# Designing a nanobody against a DUF1580 protein

The target was a DUF1580 domain-containing protein from Planctomycetota.

Target sequence: MLTVSPGDVLLPVPTAVEKAIGYRPHPTTCTRWTRHGVRGVKLETVVVGGRPRTTEAAVIAFVEAQTANADAPQSDI

Starting nanobody, numbered sequentially rather than by an antibody scheme: QLQLVESGGGLVQAGGSMRLSCAASRNVYYSYVGWHRQAPGKQRELVAKIRRETPYYADSVKGRFTISRDNTKNTVYLQMNSLKVEDTAVYYCAARLPLGTEIYWGQGTQVTVSS

Predicted starting complex, target first:
């Protein structure tokens, strides 16, 4: 269930993702993240006017749930 | 999608200091952003990287180099102190966006350390 805090803005999923992490994912990726998730964690949304919406905070929480510990030595890049 | 532009390279005497900048075209705070270098005849190697506020350094530069950032400018810096001739290389900024598989590279900036 999407938690919306004061100051959050509900945005279309691709827009929220781009704003939060710097790129706009392909529509099929947005569907995968919201409907199927990654490693059992879905990107949370609400339906507003028949369309899925989310927040920057929700995108960040989703990304952080997937990201390896930032203090770990030696990772790709 | 993502553009990275390096600047700040040049010629410096051994023992000197130099700061490199990597300006990103988009927010990279939650991305891994790092510096790689390639000396003539050698493989490209990771020098330092940062995600959020957590840096990582290769053993060869620990204590001499500092990676930092200014998120208001989408810019990551590499402060290089106590430079040695063996630090001579082309320095590349690289980033991997969160949950992405592609690595974005800048065009590189030459750093030359003379004795």
């Amino acid at each position: 269930m999407l938690t919306v805090s004061p100051g959050d803005v509900l945005l279309p999923v691709p827009t929220a993702v781009e704003k939060a992490i710097g790129y706009r994912p392909h529509p099929t990726t947005c569907t995968r993240w919201t409907r199927h998730g990654v490693r059992g964690v879905k990107l949370e949304t609400v339906v507003v006017g028949g369309r899925p919406r989310t927040t920057e905070a929700a995108v960040i929480a989703f990304v952080e749930a997937q990201t390896a510990n930032a203090d770990a030595p030696q990772s790709d890049i | 999608q993502l553009q990275l532009v390096e600047s700040g390279g040049g010629l410096v005497q051994a023992g000197g200091s130099m700061r490199l900048s990597c300006a990103a075209s988009r927010n990279v705070y939650y991305s891994y952003v790092g510096w790689h270098r390639q000396a003539p005849g050698k493989q490209r190697e990771l020098v330092a990287k940062i995600r959020r506020e957590t840096p990582y350094y290769a053993d060869s530069v620990k204590g001499r180099f500092t990676i930092s950032r200014d998120n208001t400018k989408n810019t990551v810096y590499l402060q290089m102190n106590s430079l040695k001739v063996e630090d001579t290389a082309v320095y590349y900024c690289a980033a991997r966006l969160p949950l992405g598989t592609e690595i974005y590279w800048g065009q590189g900036t030459q750093v030359t350390v003379s004795s």

All structures and binding effects described here were predicted by computation, and none was measured.

## The target's tail and central hydrophobic surface

Variant 1 changed the binder's lysine 49 to leucine and arginine 96 to leucine. Lys49 had hydrogen-bonded to the backbone of Ser75 in the target's C-terminal tail, while Arg96 had grazed nearby Asp76 and Ile77. The variant scored below the starting design. No reliable binding pose emerged, but leucine's side chain cannot donate a hydrogen bond, so a looser hold on the tail was plausible.

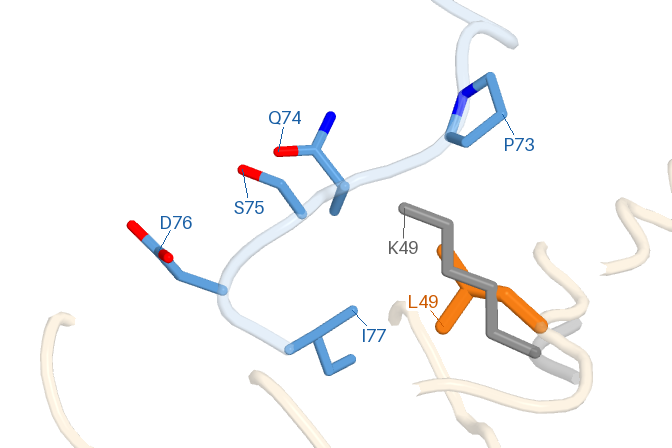
Lysine 49 to leucine is shown near target Ser75, with the old side chain gray, the new one orange and target residues blue. Here and below, any dashes link polar atoms that lie close in one sampled model; the text follows the consensus of the predictions, so the two can differ.

Variant 2 changed arginine 52 to histidine, threonine 54 to arginine, alanine 95 to methionine and proline 98 to isoleucine. Arg52 had formed a salt bridge with target Glu64, and Pro98 had rested against target Ile21 and Val63, with a backbone hydrogen bond to Tyr23. Ala95 had brushed target Ile77, and Thr54 had lacked a consistent partner. Computed binding went down sharply, leaving the pose uncertain. Losing either the charge or proline's rigidity could have contributed.

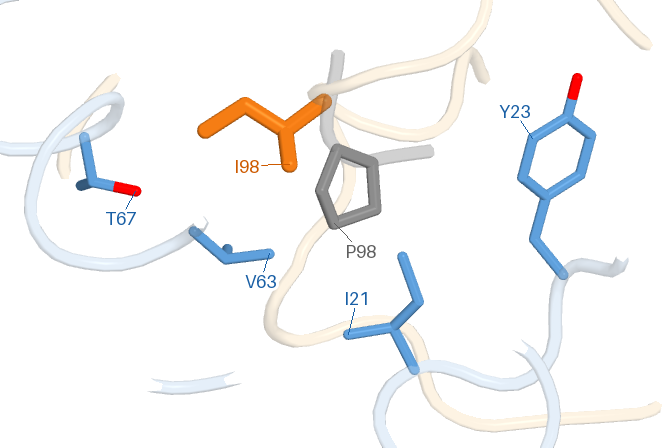
Proline 98 to isoleucine is shown among target Ile21, Tyr23 and Val63.

Variant 3 changed leucine 97 to glutamate and proline 98 to valine, both in the third binding loop, CDR3. Leu97 had lain against target Tyr23, beside the proline's contacts. The pair was predicted to diminish binding. Although no dependable complex was modelled, a charge on this hydrophobic surface and a less constrained backbone were both possible costs.

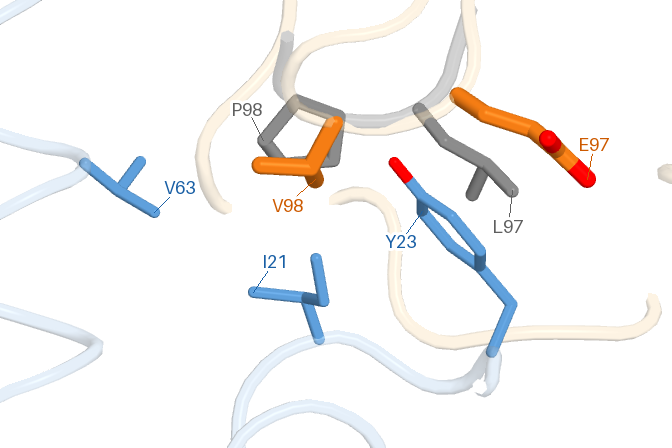
Leucine 97 to glutamate and proline 98 to valine appear with target Ile21, Tyr23 and Val63.

## The target helix around Glu64

Variant 4 changed tyrosine 32 to phenylalanine, valine 33 to leucine, arginine 52 to tyrosine and arginine 96 to valine. Tyr32 had packed against target Ile77 and Arg52 had paired with target Glu64; Val33 had made no lasting contact and Arg96 only marginal ones. The variant greatly underperformed in silico and could not be placed with confidence. Removing positive charges near an acidic part of the target may have been responsible.

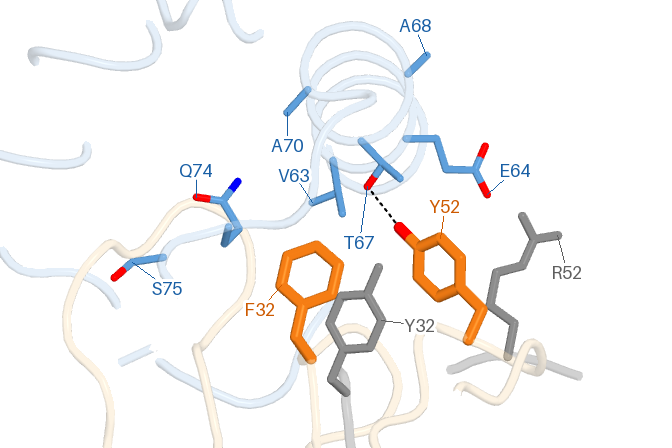
Tyrosine 32 to phenylalanine and arginine 52 to tyrosine are drawn with target Glu64, Thr67 and Ser75.

Variant 5 changed arginine 51 to phenylalanine and leucine 99 to glycine. Arg51 had also bridged to target Glu64, and Leu99 had nestled among target Trp33, Phe62 and Gln66. This design scored far below the start, with no settled pose. Either edit could explain that, since phenylalanine cannot form a salt bridge and glycine has no side chain to bury.

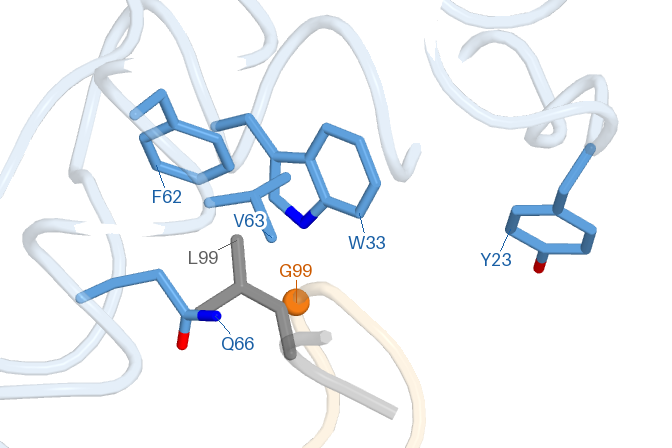
Leucine 99 to glycine is shown beside target Trp33, Phe62 and Gln66.

Variant 6 changed valine 33 to isoleucine and arginine 51 to leucine. Of the two, only Arg51 had steadily engaged the target, at Glu64. The edits were expected to reduce affinity greatly. The pose was unresolved, but because the edit at position 33 was conservative, the missing salt bridge was the likelier cause.

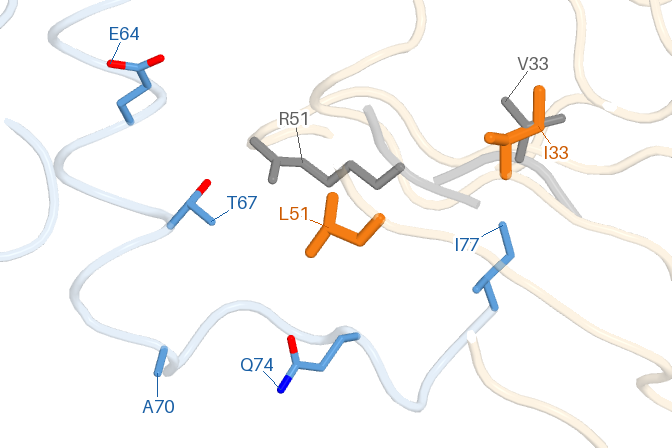
Valine 33 to isoleucine and arginine 51 to leucine appear with target Glu64, Thr67 and Ile77.

## The target's Ala20 to Tyr23 segment and its surroundings

Variant 7 changed asparagine 27 to aspartate and tyrosine 32 to phenylalanine, both in CDR1. Asn27 had hydrogen-bonded to the backbone of target Ala20, and Tyr32 had leaned on target Ile77. Computed binding went up, and both edits were carried forward in the best design so far.

Asp27 had no regular partner, while Phe32 kept the contact with target Ile77. Elsewhere, binder Arg26, Arg96 and Leu97 gained packing against target Ile21, Ile77 and Gly22, respectively. A ring without a hydroxyl may have suited the hydrophobic end of the tail, although neither edit was tested alone.

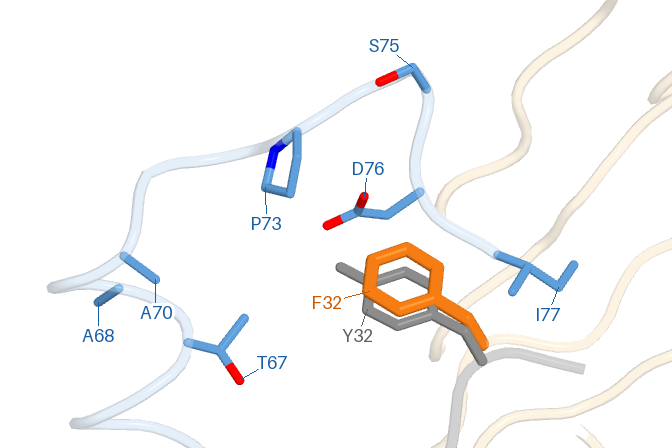
Tyrosine 32 to phenylalanine is shown near target Ser75, Asp76 and Ile77.

Variant 8 changed arginine 52 to lysine and glycine 100 to glutamine. Arg52 had paired with target Glu64, and the Gly100 backbone had hydrogen-bonded to target Tyr23. The variant scored about level with the best design so far and was not kept.

Lys52 preserved the salt bridge, suggesting that either positive side chain could serve, and Gln100 lay against target Tyr23. Gains elsewhere, including binder Tyr56 against target Pro73, may have been offset by losses such as the backbone hydrogen bond from binder Leu99 to target Tyr23.

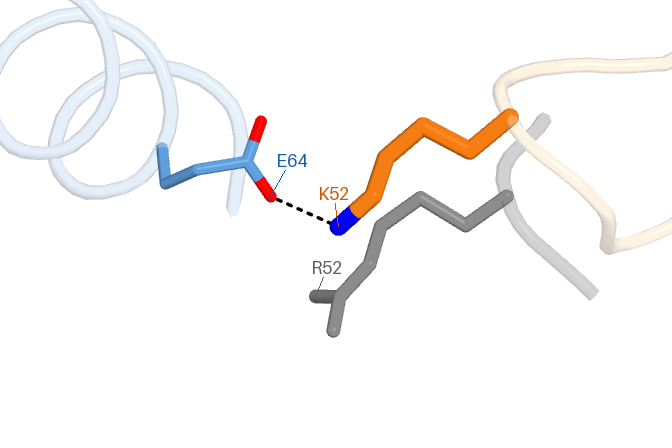
Arginine 52 to lysine is drawn beside target Glu64.

Variant 9 changed aspartate 27 back to asparagine, glycine 34 to alanine, leucine 97 to phenylalanine and glycine 100 to glutamine. Asp27 had been unengaged and Gly34 had scarcely reached target Ile77. Leu97 had covered target Gly22 and Tyr23, and the Gly100 backbone had bonded to the latter. The variant outperformed the best design so far in silico and replaced it, with all four edits retained.

Asn27 recovered its bond to target Ala20, and Ala34 packed against target Ile77. Phe97 covered target Gly22 and Tyr23, while Gln100 both touched and hydrogen-bonded to that tyrosine. Binder Arg26 regained a salt bridge with target Glu18, although some contacts lapsed, including the backbone hydrogen bond of binder Pro98. The added methyl group and aromatic ring plausibly filled the interface better, but the credit belonged to the combination.

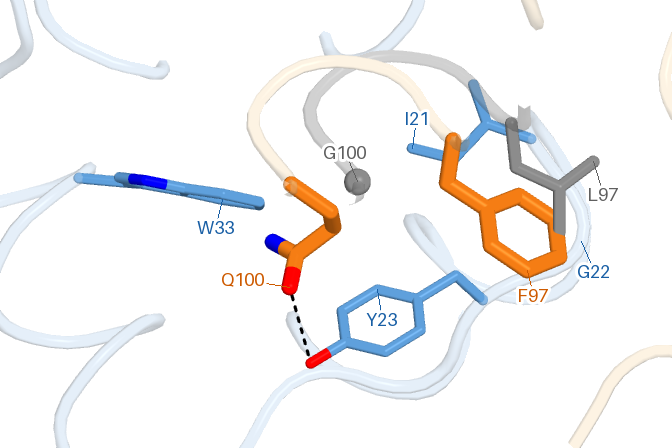
Leucine 97 to phenylalanine and glycine 100 to glutamine appear with target Gly22, Tyr23 and Trp33.

## The binder's arginines facing the helix and tail

Variant 10 changed arginine 51 to leucine and arginine 96 to glutamate. Arg51 had bridged to target Glu64 and rested on Thr67, while Arg96 had skimmed the tail from Gln74 to Ile77. The edits were predicted to diminish binding severely relative to variant 9. No trustworthy pose was found. Besides the loss of the bridge, Glu96 might have repelled target Asp76.

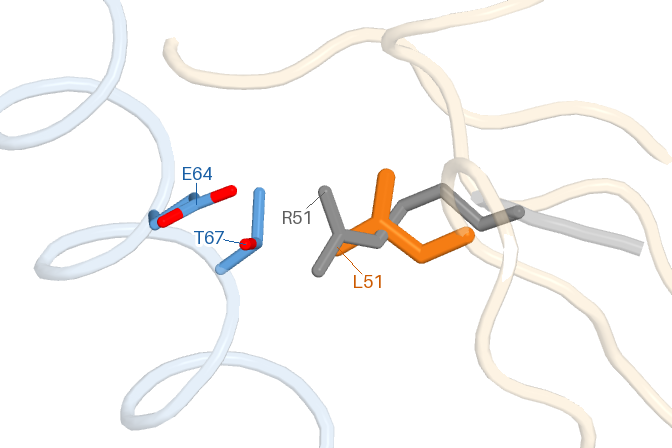
Arginine 51 to leucine is shown beside target Glu64 and Thr67.

Variant 11 changed asparagine 27 to tyrosine, arginine 51 to histidine, arginine 96 to phenylalanine and proline 98 to leucine. On the target, the asparagine had contacted Ala20, the first arginine Glu64 and Thr67, the second the tail (lightly), and the proline Ile21 and Val63. Computed binding went down steeply, and the arrangement was uncertain. Mostly neutral histidine was probably a poor partner for glutamate, and the loop may also have needed its proline.

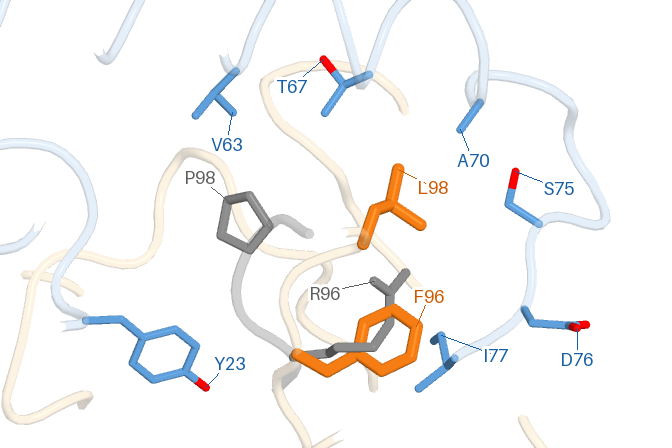
Arginine 96 to phenylalanine and proline 98 to leucine are drawn with target Tyr23, Val63 and Asp76.

Variant 12 changed tyrosine 30 to arginine, arginine 51 to aspartate, arginine 96 to serine and isoleucine 103 to glutamine. Tyr30 had spanned target Ile21, Ile60 and Glu64, and Arg51 had paired with that glutamate. Arg96 and Ile103 had only grazed the tail. The variant scored far below the best design so far, without a clear pose. Possible causes included repulsion between Asp51 and target Glu64, and a charge where the aromatic ring had been.

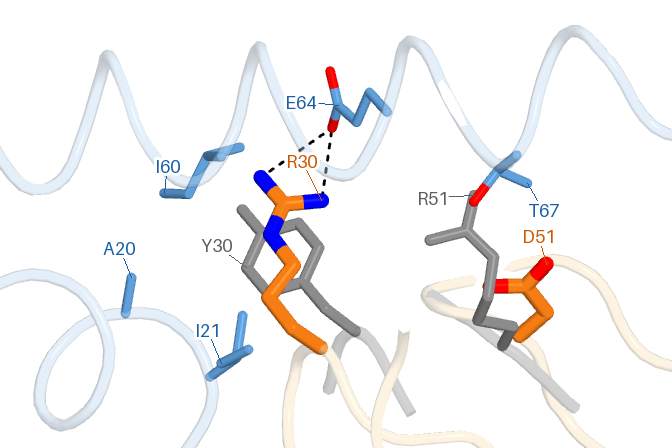
Tyrosine 30 to arginine and arginine 51 to aspartate appear with target Ile21, Ile60 and Glu64.

## Packing around target Ile77, Tyr23 and Trp33

Variant 13 changed phenylalanine 32 to tryptophan and arginine 96 to lysine. Phe32 had pressed against target Ser75 and Ile77, and Arg96 had hovered beside the tail. Computed binding was essentially unchanged, so variant 9 stayed the best design so far.

Trp32 kept the same partners, and Lys96 formed a salt bridge with target Asp76. Binder Ile103 reached target Ile77, but framework His36 lost its hydrogen bond to that residue's backbone. The site apparently had room for a larger ring, and the added bridge brought no net gain in this pairing.

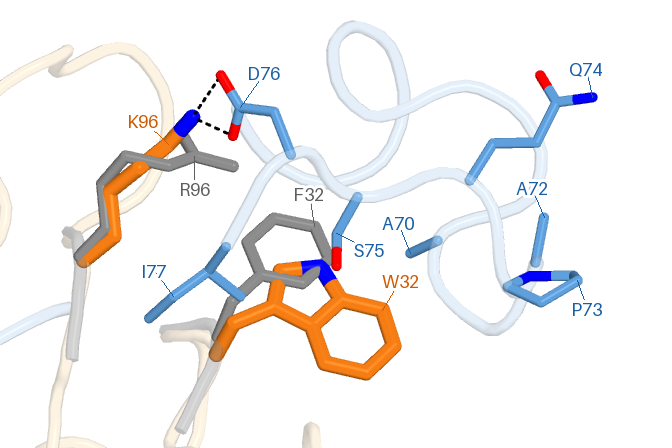
Phenylalanine 32 to tryptophan and arginine 96 to lysine are shown with target Ser75, Asp76 and Ile77.

Variant 14 changed phenylalanine 32 to tyrosine and phenylalanine 97 to valine. The first ring had contacted target Ser75 and Ile77, the second Gly22 and Tyr23. The pair underperformed in silico.

Val97 reached only target Tyr23, and binder Tyr30 lost target Ile21. Tyr32 added contact with target Gln74, and new backbone hydrogen bonds appeared elsewhere. These gains seemingly did not make up for the smaller side chain at position 97, the restored hydroxyl at 32, or both.

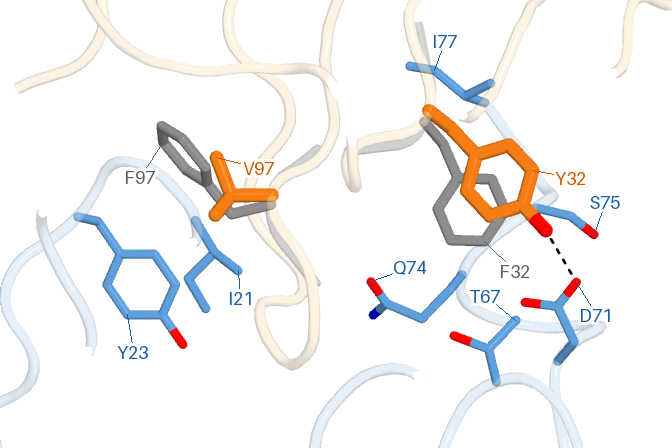
Phenylalanine 32 to tyrosine and phenylalanine 97 to valine appear with target Tyr23, Gln74 and Ile77.

Variant 15 changed lysine 49 to asparagine, arginine 51 to lysine, alanine 94 to phenylalanine and leucine 99 to lysine. Their respective target partners had been Ser75; Glu64 and Thr67; Ile77; and Trp33, Phe62 and Gln66. The combination was expected to reduce affinity substantially, and it yielded no reliable complex. A charge among the target's aromatic rings or crowding at its Ile77 could have been the cause, so whether lysine could replace Arg51 remained open.

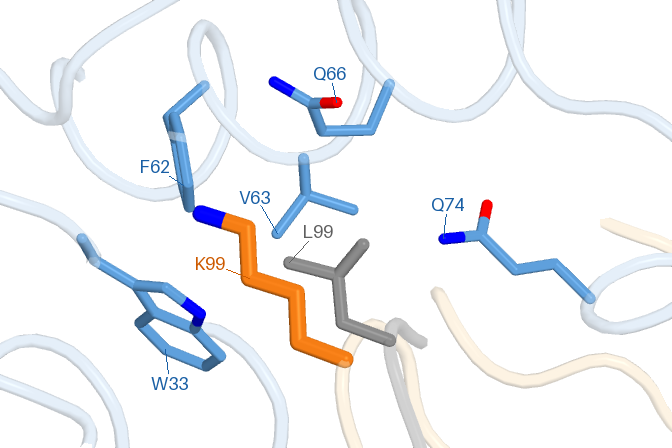
Leucine 99 to lysine, laid onto the earlier design's pose, is shown with target Trp33, Phe62 and Gln66.

Variant 16 changed asparagine 27 to lysine, arginine 96 to phenylalanine, phenylalanine 97 to leucine and proline 98 to leucine. Asn27 had bonded to target Ala20 and Arg96 had brushed the tail, while Phe97 and Pro98 together had covered target Ile21 to Tyr23 and Val63. The variant scored far below the best design so far, its placement undetermined. Leu97 had been compatible with earlier poses, so suspicion fell more on the other edits, including the loss of proline.

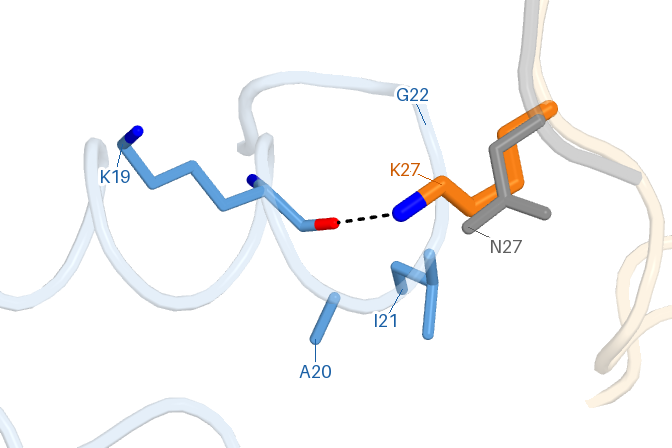
Asparagine 27 to lysine is drawn beside target Lys19, Ala20 and Ile21.

Variant 17 changed asparagine 27 to isoleucine, phenylalanine 32 to isoleucine, alanine 34 to tyrosine and leucine 99 to valine. Asn27 had bonded to target Ala20, Phe32 and Ala34 had held the tail, and Leu99 had met target Trp33, Phe62 and Gln66. Computed binding went down.

Ile27 touched target Ile21 and Tyr34 kept target Ile77, but Ile32 hardly reached the tail, and binder His36 and Ala94 lost contacts there. Val99 exchanged target Phe62 for Val63. Despite new contacts from binder Thr54 and Tyr56, the fit around the tail had probably deteriorated.

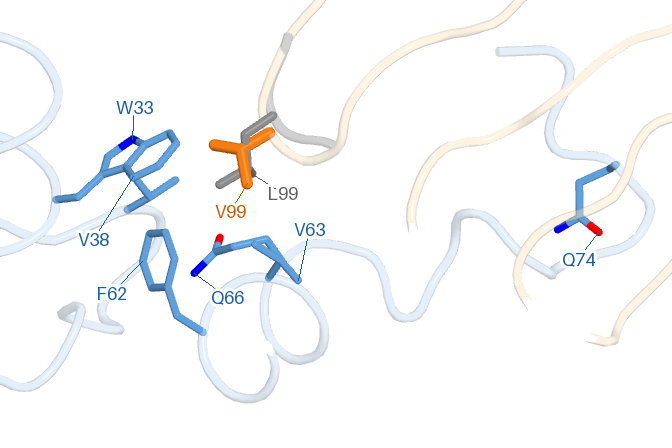
Leucine 99 to valine is shown among target Trp33, Phe62, Val63 and Gln66.

## The whole interface

Variant 9 was the best design overall, scoring far above the start with a confidently predicted interface. Its net edits were tyrosine 32 to phenylalanine, glycine 34 to alanine, leucine 97 to phenylalanine and glycine 100 to glutamine.

Final sequence: QLQLVESGGGLVQAGGSMRLSCAASRNVYYSFVAWHRQAPGKQRELVAKIRRETPYYADSVKGRFTISRDNTKNTVYLQMNSLKVEDTAVYYCAARFPLQTEIYWGQGTQVTVSS

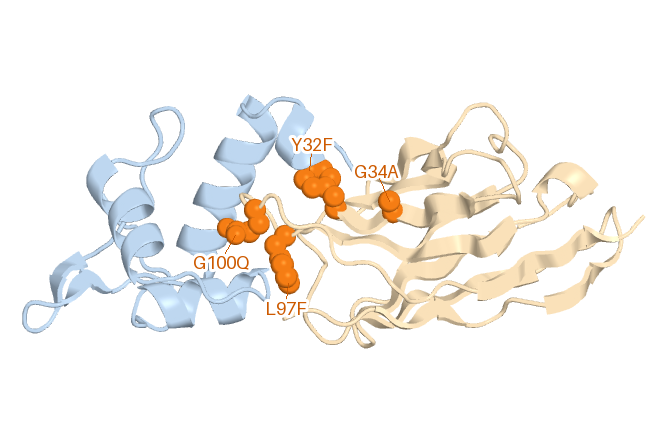
The final complex is shown with the target pale blue, the binder pale orange and the side chains that differ from the start as orange spheres.

The predictions favored a hydrophobic center in the binder: Phe97 over target Gly22 and Tyr23, Pro98 against target Ile21 and Val63, Leu99 against target Trp33 and Phe62, and Tyr30 against target Ile21 and Ile60. Around it they favored positive side chains at 51 and 52 facing target Glu64, Arg26 facing target Glu18, and hydrogen bonds from Lys49, Gln100 and the more dispensable Asn27. For target Ile77, they favored phenylalanine or tryptophan at binder position 32, with small alanines at 34 and 94.

They disfavored designs that replaced Arg51 or Pro98, removed the positive charge at 49, 52 or 96, put small or charged side chains at 97 or 99, or placed bulky rings at 34 or 94. Because every variant combined edits, each of these preferences remained an inference.